The target is KdsC, a bacterial 3-deoxy-D-manno-octulosonate 8-phosphate phosphatase that helps make a sugar found in lipopolysaccharide.

Target sequence: MADATALARNIKLLVLDVDGVLTDGGLYYGDEGILMKRFSVQDGLGIKLAQAVGLEVGIITGLDQKPVERRITELGIKHYYAGHHRKLPLFEQMCEEVGVAPEEAAYMGDDWIDLAVMARAGLALCVPNAVPEVIEAADWMSSRKGGQGAVREAISFILEARGLKEQALQRWVD

The site is a largely helical surface, where a nonpolar patch rich in alanine is bordered by charged side chains and loops. The binder is a 63-residue minibinder.

Starting sequence: MTFMQKFLAIRLKYALEYYFKNGEGMTEEEIVEALYNRSGLPGQFAKRPTKEEVKEMYEYIKQ

Predicted structure:
Amino acid sequence: MADATALARNIKLLVLDVDGVLTDGGLYYGDEGILMKRFSVQDGLGIKLAQAVGLEVGIITGLDQKPVERRITELGIKHYYAGHHRKLPLFEQMCEEVGVAPEEAAYMGDDWIDLAVMARAGLALCVPNAVPEVIEAADWMSSRKGGQGAVREAISFILEARGLKEQALQRWVD
Amino acid sequence: MTFMQKFLAIRLKYALEYYFKNGEGMTEEEIVEALYNRSGLPGQFAKRPTKEEVKEMYEYIKQ
């Protein structure tokens, strides 16, 4: 495997897919559409830890769903694009908004729609529940599945590579 | 070209654009090493280019 730790040292922005990454990819349908999504609380705290030490977090998702919007708002994520199937232009726009080069951004995805962004990003991350082509393309794969702590694991990896993990933990220990 | 060769070519193109902007003072060996690291895959399902192959790609694109 490539030296993903070396790539992670450059990362100032982590951009996440939602379905299959922050969630397990399940859709809970009722007669009027998608009713709910399930998120991991470990991912939530991980995102807050990242933000506290200057690792920006952004979201690009193909679906535009109220539960996702609410979760993103609760987590204080300022960079959120929803409802778009062409993710690469939005990834580049988000990098400009944050003030980072795409080489200084990581992208975490699980399906074919993510491949263009993974090719562009400085660090390409995936989950074990990803499709084979995404697993093959990734620089790093979490041991935990999407919706089950995968994003927390990715954040921990980036923070450790950047030497920021101890600083982030200080906020929670005496 | 296979899917993975196209994927890698795209990654190398963007990495070269980045290193031309930000790689002032880096040796050729340091640039090739950085490009090789970016070309990395999980290793289970695709043949990763050798460091020598990455160097040849760099020389071609640099022209």

At the start, binder helix 1 supplies most of the interface. Its Phe3, Met4, Phe7 and Ile10 cover target Leu115, Met118, Ala119, Glu133, Glu136 and Ala137. Binder Arg11 forms a salt bridge with target Asp139, while binder Tyr14 rests on target Arg120 and binder Tyr18 on target Ala101 and Glu103. From a binder loop, Phe45 reaches target Ile135.

Every structure, gain and loss described here is a computational estimate, not a measurement. All substitutions are in the binder, and each design is compared with the best one so far, called the template.

## Design 1: M4I+F7H+L41Y

M4I+F7H+L41Y is predicted to bind far better than the starting design. In helix 1, His7 keeps the phenylalanine's contacts with target Met118, Ala119 and Ala137, gives up Leu115, and adds a hydrogen bond to the Ala137 backbone. Binder Ile4 touches the same residues as methionine did, and Tyr41 in helix 2 only grazes the target. The new hydrogen bond is a plausible source of the gain, although this design does not separate the three effects. It becomes the template.

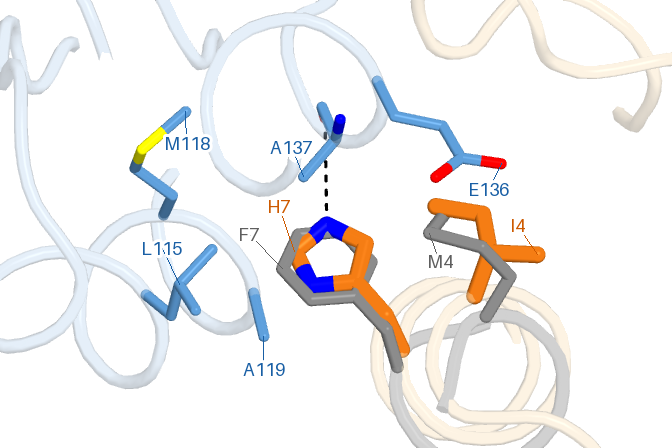
F7H and M4I, with old side chains in gray, new ones in orange, and target Leu115, Met118, Ala119, Glu136 and Ala137 in blue. Here and below, any dashes link polar atoms that lie close in one sampled model; a bond that most other predictions lack is treated as absent in the text.

## Design 2: H7L

H7L is expected to hurt. Leucine lies against target Leu115 and Ala119, but its side chain cannot hydrogen-bond to the Ala137 backbone as histidine does. Binder Arg11 also loses a hydrogen bond to the backbone of target Gly122. Position 7 appears to benefit from a polar group that can engage the exposed backbone of this otherwise nonpolar patch, and His7 stays.

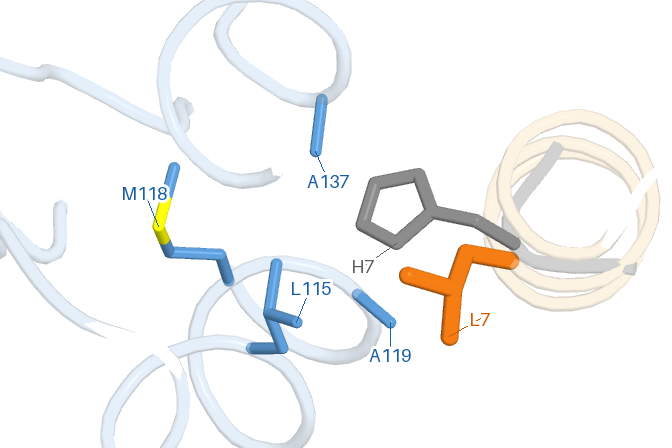
H7L beside target Leu115, Met118, Ala119 and Ala137.

## Design 3: F3T+H7F+R38Y

By the score, F3T+H7F+R38Y is far inferior to the template. The binder cannot be placed reliably, so its new contacts are unknown. The substitutions remove the Phe3 ring from target Leu115 and Glu133, eliminate the polar ring of His7, and replace the helix 2 arginine that touches target Ala2. Any of these could contribute, and none is kept.

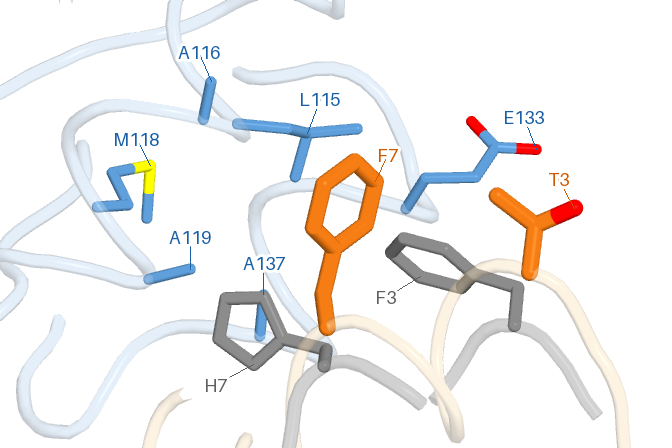
H7F and F3T, with target Leu115, Met118, Ala119, Glu133 and Ala137.

## Design 4: I4M+A46R

I4M+A46R is superior by the score. The restored Met4, longer than isoleucine, reaches target Glu133 as well as Glu136 and Ala137. In the binder loop, Arg46 lies against target Glu136, which alanine scarcely reached. Binder His7 now contacts target Leu115 and hydrogen-bonds to its backbone, leaving Met118 and Ala137, and binder Phe45 gains target Trp140. Either longer side chain may help, and both pass into the new template.

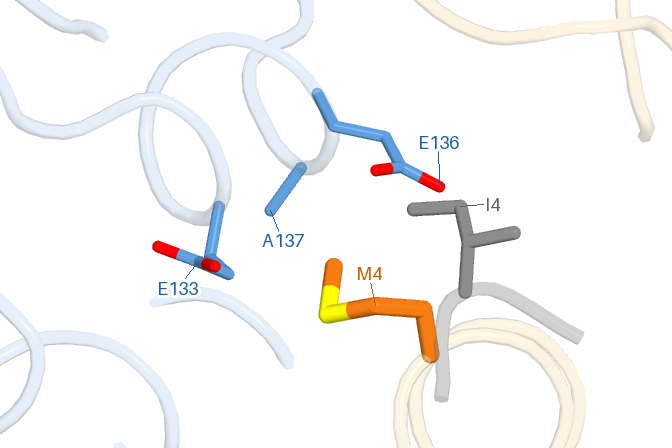
I4M next to target Glu133, Glu136 and Ala137.

## Design 5: F45S

With F45S, the design is predicted to bind worse. The loop phenylalanine spans target Ile135, Ala138, Trp140 and Met141, whereas serine retains only Ile135. Binder Arg46 gains a salt bridge with target Asp139 and a hydrogen bond to the Ala138 backbone, but these apparently cannot make up for the lost nonpolar packing. The template keeps Phe45.

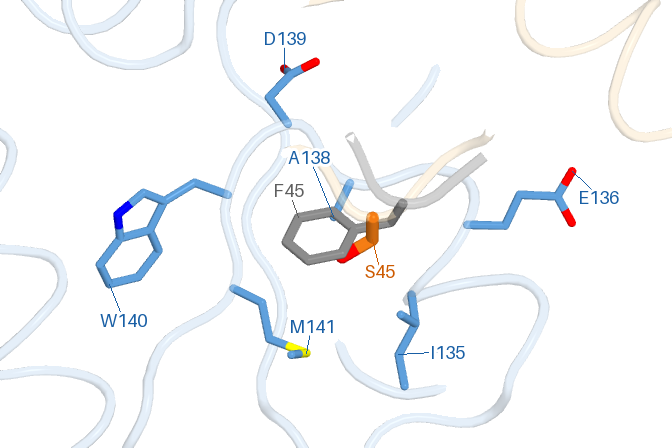
F45S among target Ile135, Ala138, Trp140 and Met141.

## Design 6: R38Y

R38Y alone is inferior by the score and is discarded. In helix 2, arginine only brushes target Ala2 and Leu7, while tyrosine sits more firmly on Ala2. These contacts do not explain the decline.

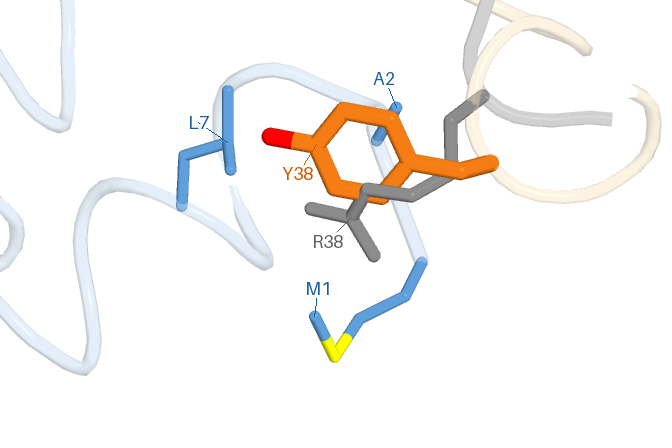
R38Y near target Met1, Ala2 and Leu7.

## Design 7: R46H

The loop substitution R46H is expected to hurt. Histidine makes only glancing contact with target Glu136, and binder Met4 loses target Glu133. The length and positive charge of arginine may suit this acidic edge better than a shorter, mostly neutral ring. Arg46 remains.

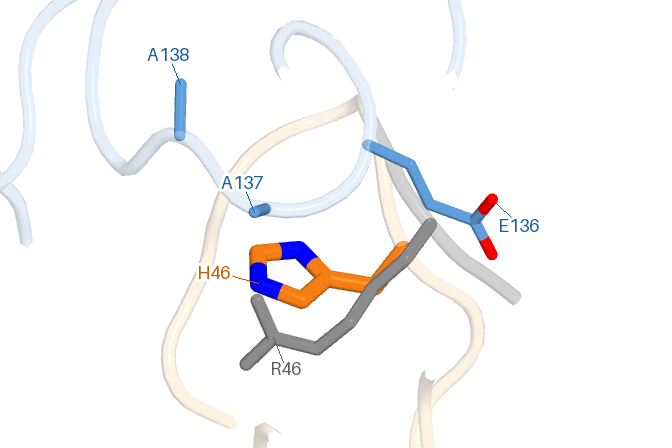
R46H alongside target Glu136, Ala137 and Ala138.

## Design 8: I10T+Y41E+F45Y

Predicted binding is worse with I10T+Y41E+F45Y. Binder Thr10 still meets target Ala119, but Glu41 abandons target Ala2 and Asp3 for a faint contact with Met1. Binder Tyr45 holds target Ile135 and Met141 while losing Ala138 and Trp140, perhaps because its hydroxyl fits poorly there. The loss cannot be assigned to one substitution, and the template is unchanged.

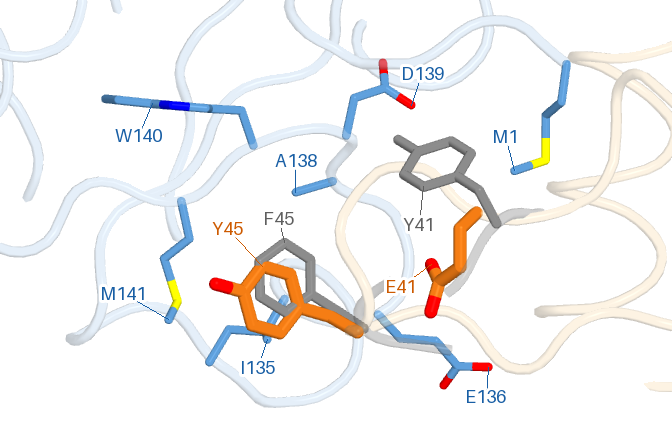
F45Y and Y41E, with target Met1, Ile135, Ala138, Trp140 and Met141.

## Design 9: M4L+Y14W

M4L+Y14W is inferior by the score. Of the three target residues that Met4 touches, the branched leucine keeps only Glu136. Binder Trp14 rests on target Arg120 as tyrosine did, so the larger ring finds no new partner, and binder His7 loses its hydrogen bond to target Leu115. A poorer fit at the start of helix 1 may be responsible, though a cost from tryptophan is also possible. Neither substitution is retained.

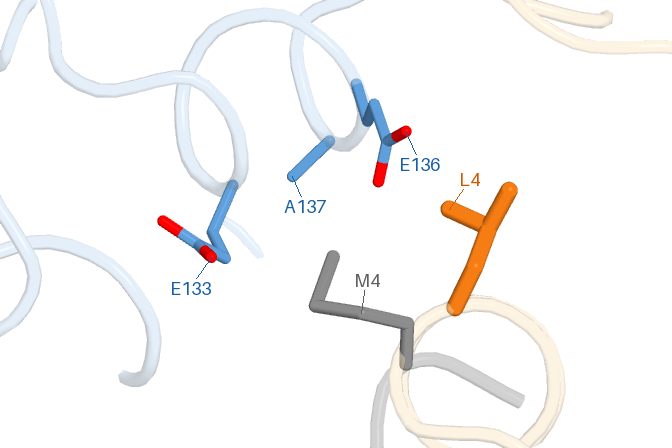
M4L facing target Glu133, Glu136 and Ala137.

## Design 10: Y41F+R46H

Together, Y41F+R46H are expected to hurt. Binder Phe41 contacts target Met1 in place of Ala2 and Asp3. Binder His46 this time lies against target Glu136 and hydrogen-bonds to its backbone, but the His7 bond to target Leu115 and the Phe45 contact with target Trp140 disappear. Because R46H is unfavorable alone, the result says little about the Tyr41 hydroxyl. The template stands.

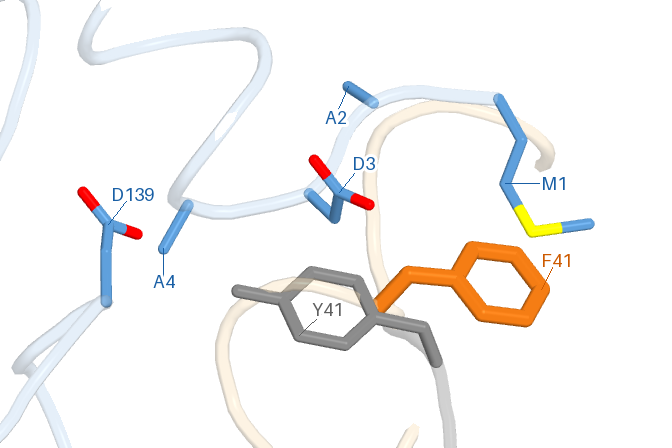
Y41F near target Met1, Ala2, Asp3 and Asp139.

## Design 11: R11K+F45I+R46K

R11K+F45I+R46K is predicted to bind worse and is not adopted. Both lysines preserve the arginines' contacts, including the salt bridge from binder position 11 to target Asp139. Binder Ile45 keeps target Ile135 and Trp140 but misses Ala138 and Met141. Reduced coverage there would agree with the F45S result, although the lysines may also carry a cost.

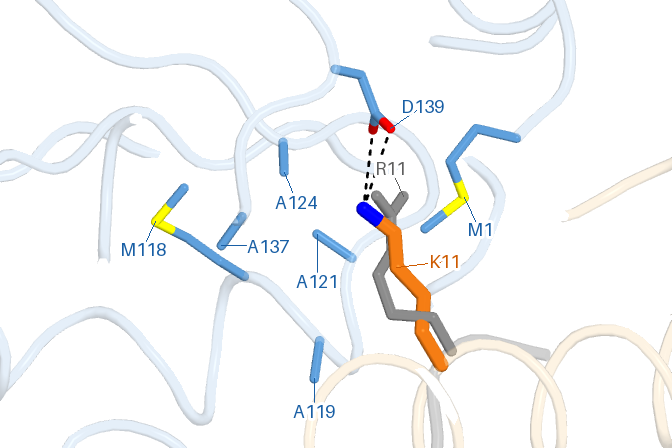
R11K with target Met118, Ala119, Ala121 and Asp139.

## Design 12: Y18E+Y41E

Y18E+Y41E is far inferior by the score, and no dependable binding arrangement emerges. In the template, Tyr18 lies on target Glu103, and Tyr41 on target Ala2 and Asp3. Each glutamate would therefore replace a ring with a negative charge near an acidic residue, which makes repulsion a reasonable explanation. Both tyrosines stay.

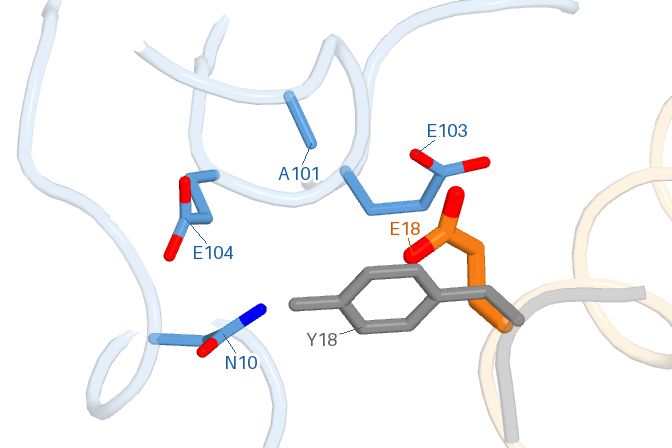
Y18E, with the variant overlaid on the earlier design's pose, near target Asn10, Ala101, Glu103 and Glu104.

## Design 13: R11Y+Y18R

R11Y+Y18R is expected to hurt greatly. The binder shifts, and Tyr11 has no salt bridge to target Asp139 and hardly reaches Ala119. Binder Arg18 pairs with target Glu103 and hydrogen-bonds to the backbone of target Arg120, but also approaches that residue's positive charge. The new salt bridge seems insufficient to offset the lost one and the possible repulsion. Neither substitution goes forward.

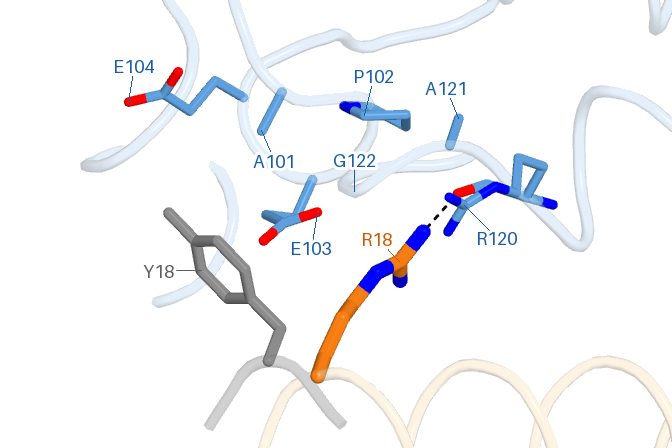
Y18R among target Ala101, Glu103, Glu104 and Arg120.

## Design 14: H7L+Y41K+F45S

The design carrying H7L+Y41K+F45S is predicted to bind far worse. Binder Leu7 lacks the hydrogen bond to target Leu115, Lys41 trades target Ala2 and Asp3 for Met1, and Ser45 has no stable partner. Binder Arg11 gains hydrogen bonds to the target backbone without rescuing the design. H7L and F45S are each unfavorable alone, so their costs probably accumulate here. The template is retained.

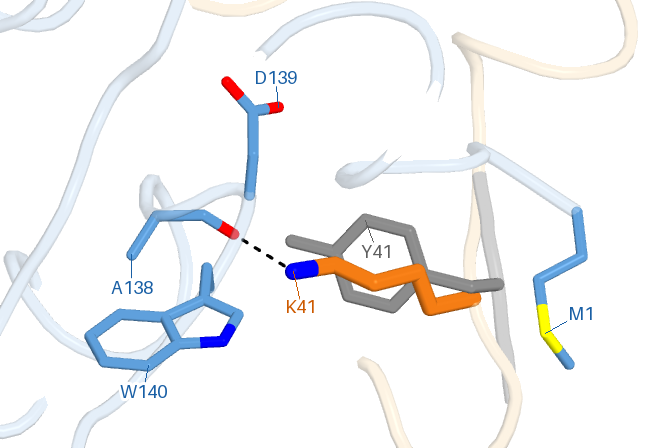
Y41K, with the old binder overlaid on the new pose, near target Met1, Ala138, Asp139 and Trp140.

## Design 15: Y14Q

The single substitution Y14Q is far inferior by the score. Glutamine still touches target Arg120 and adds a hydrogen bond to the Ala119 backbone, but the binder moves. It loses the His7 bond to target Leu115, the Tyr41 contact with target Asp3 and the Phe45 contact with target Trp140. A broad ring against target Arg120 may thus help position the whole interface, and Tyr14 is kept.

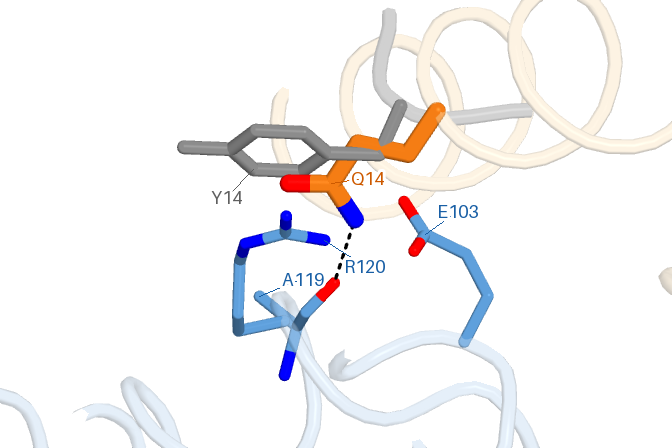
Y14Q beside target Glu103, Ala119 and Arg120.

## Design 16: P42I

P42I is expected to help. The loop proline has no consistent contact with the target, whereas isoleucine settles against target Leu7. The backbone of neighboring binder Gly43 gains a hydrogen bond to target Asp139, while binder His7 and Tyr18 pick up target Met118 and Ala101, respectively. The benefit may come from added nonpolar packing, from freeing the loop of proline's constraint, or both. Ile42 is carried forward.

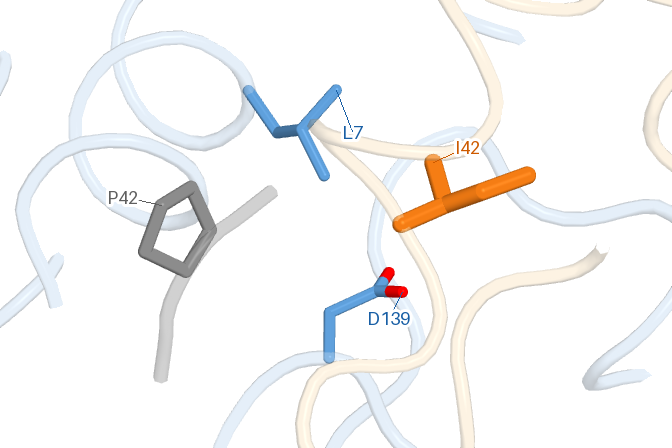
P42I, with the old binder overlaid on the new pose, near target Leu7 and Asp139.

## The final design and the target's preferences

Design 16 is the best overall. It differs from the start by F7H+L41Y+P42I+A46R, is predicted to bind far better, and has a confidently modelled interface.

Final sequence: MTFMQKHLAIRLKYALEYYFKNGEGMTEEEIVEALYNRSGYIGQFRKRPTKEEVKEMYEYIKQ

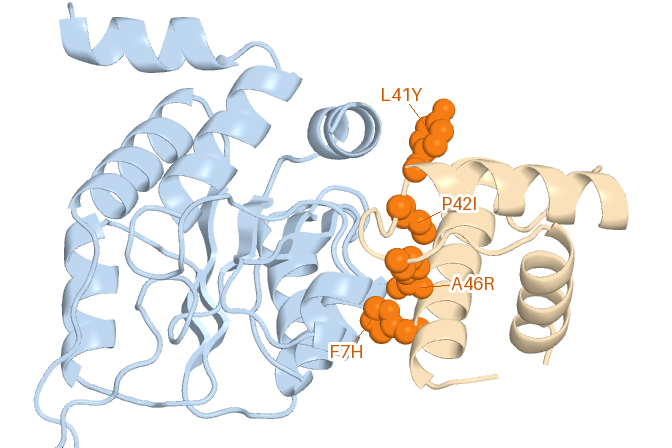
The final complex, with the target in pale blue, the binder in pale orange, and side chains that differ from the start as orange spheres.

The predictions favor a binder that grips this target with both a helix and a loop. On helix 1, they favor Phe3 against target Leu115 and a long, flexible Met4 across target Glu133, Glu136 and Ala137, though neither position is varied alone. Position 7 does best with histidine, which both packs and hydrogen-bonds to the target backbone. Further along, the preferred pattern is a positive Arg11 opposite target Asp139, with the rings of Tyr14 and Tyr18 on target Arg120 and Glu103, respectively.

In the binder loop, the predictions favor a nonpolar Ile42 against target Leu7, a Phe45 ring spanning target Ile135, Ala138, Trp140 and Met141, and a long, positive Arg46 at target Glu136. Binder Gly43 and Gln44 support these with hydrogen bonds to target Asp139, Asp3 and the Ala138 backbone.

Single substitutions argue against leucine at binder position 7, glutamine at 14, tyrosine at 38, serine at 45 and histidine at 46. Combined substitutions also suggest avoiding acidic side chains at 18 and 41, or loss of the charge at 11. Across the site, the predictions favor polar contacts that accompany close packing over those gained at its expense.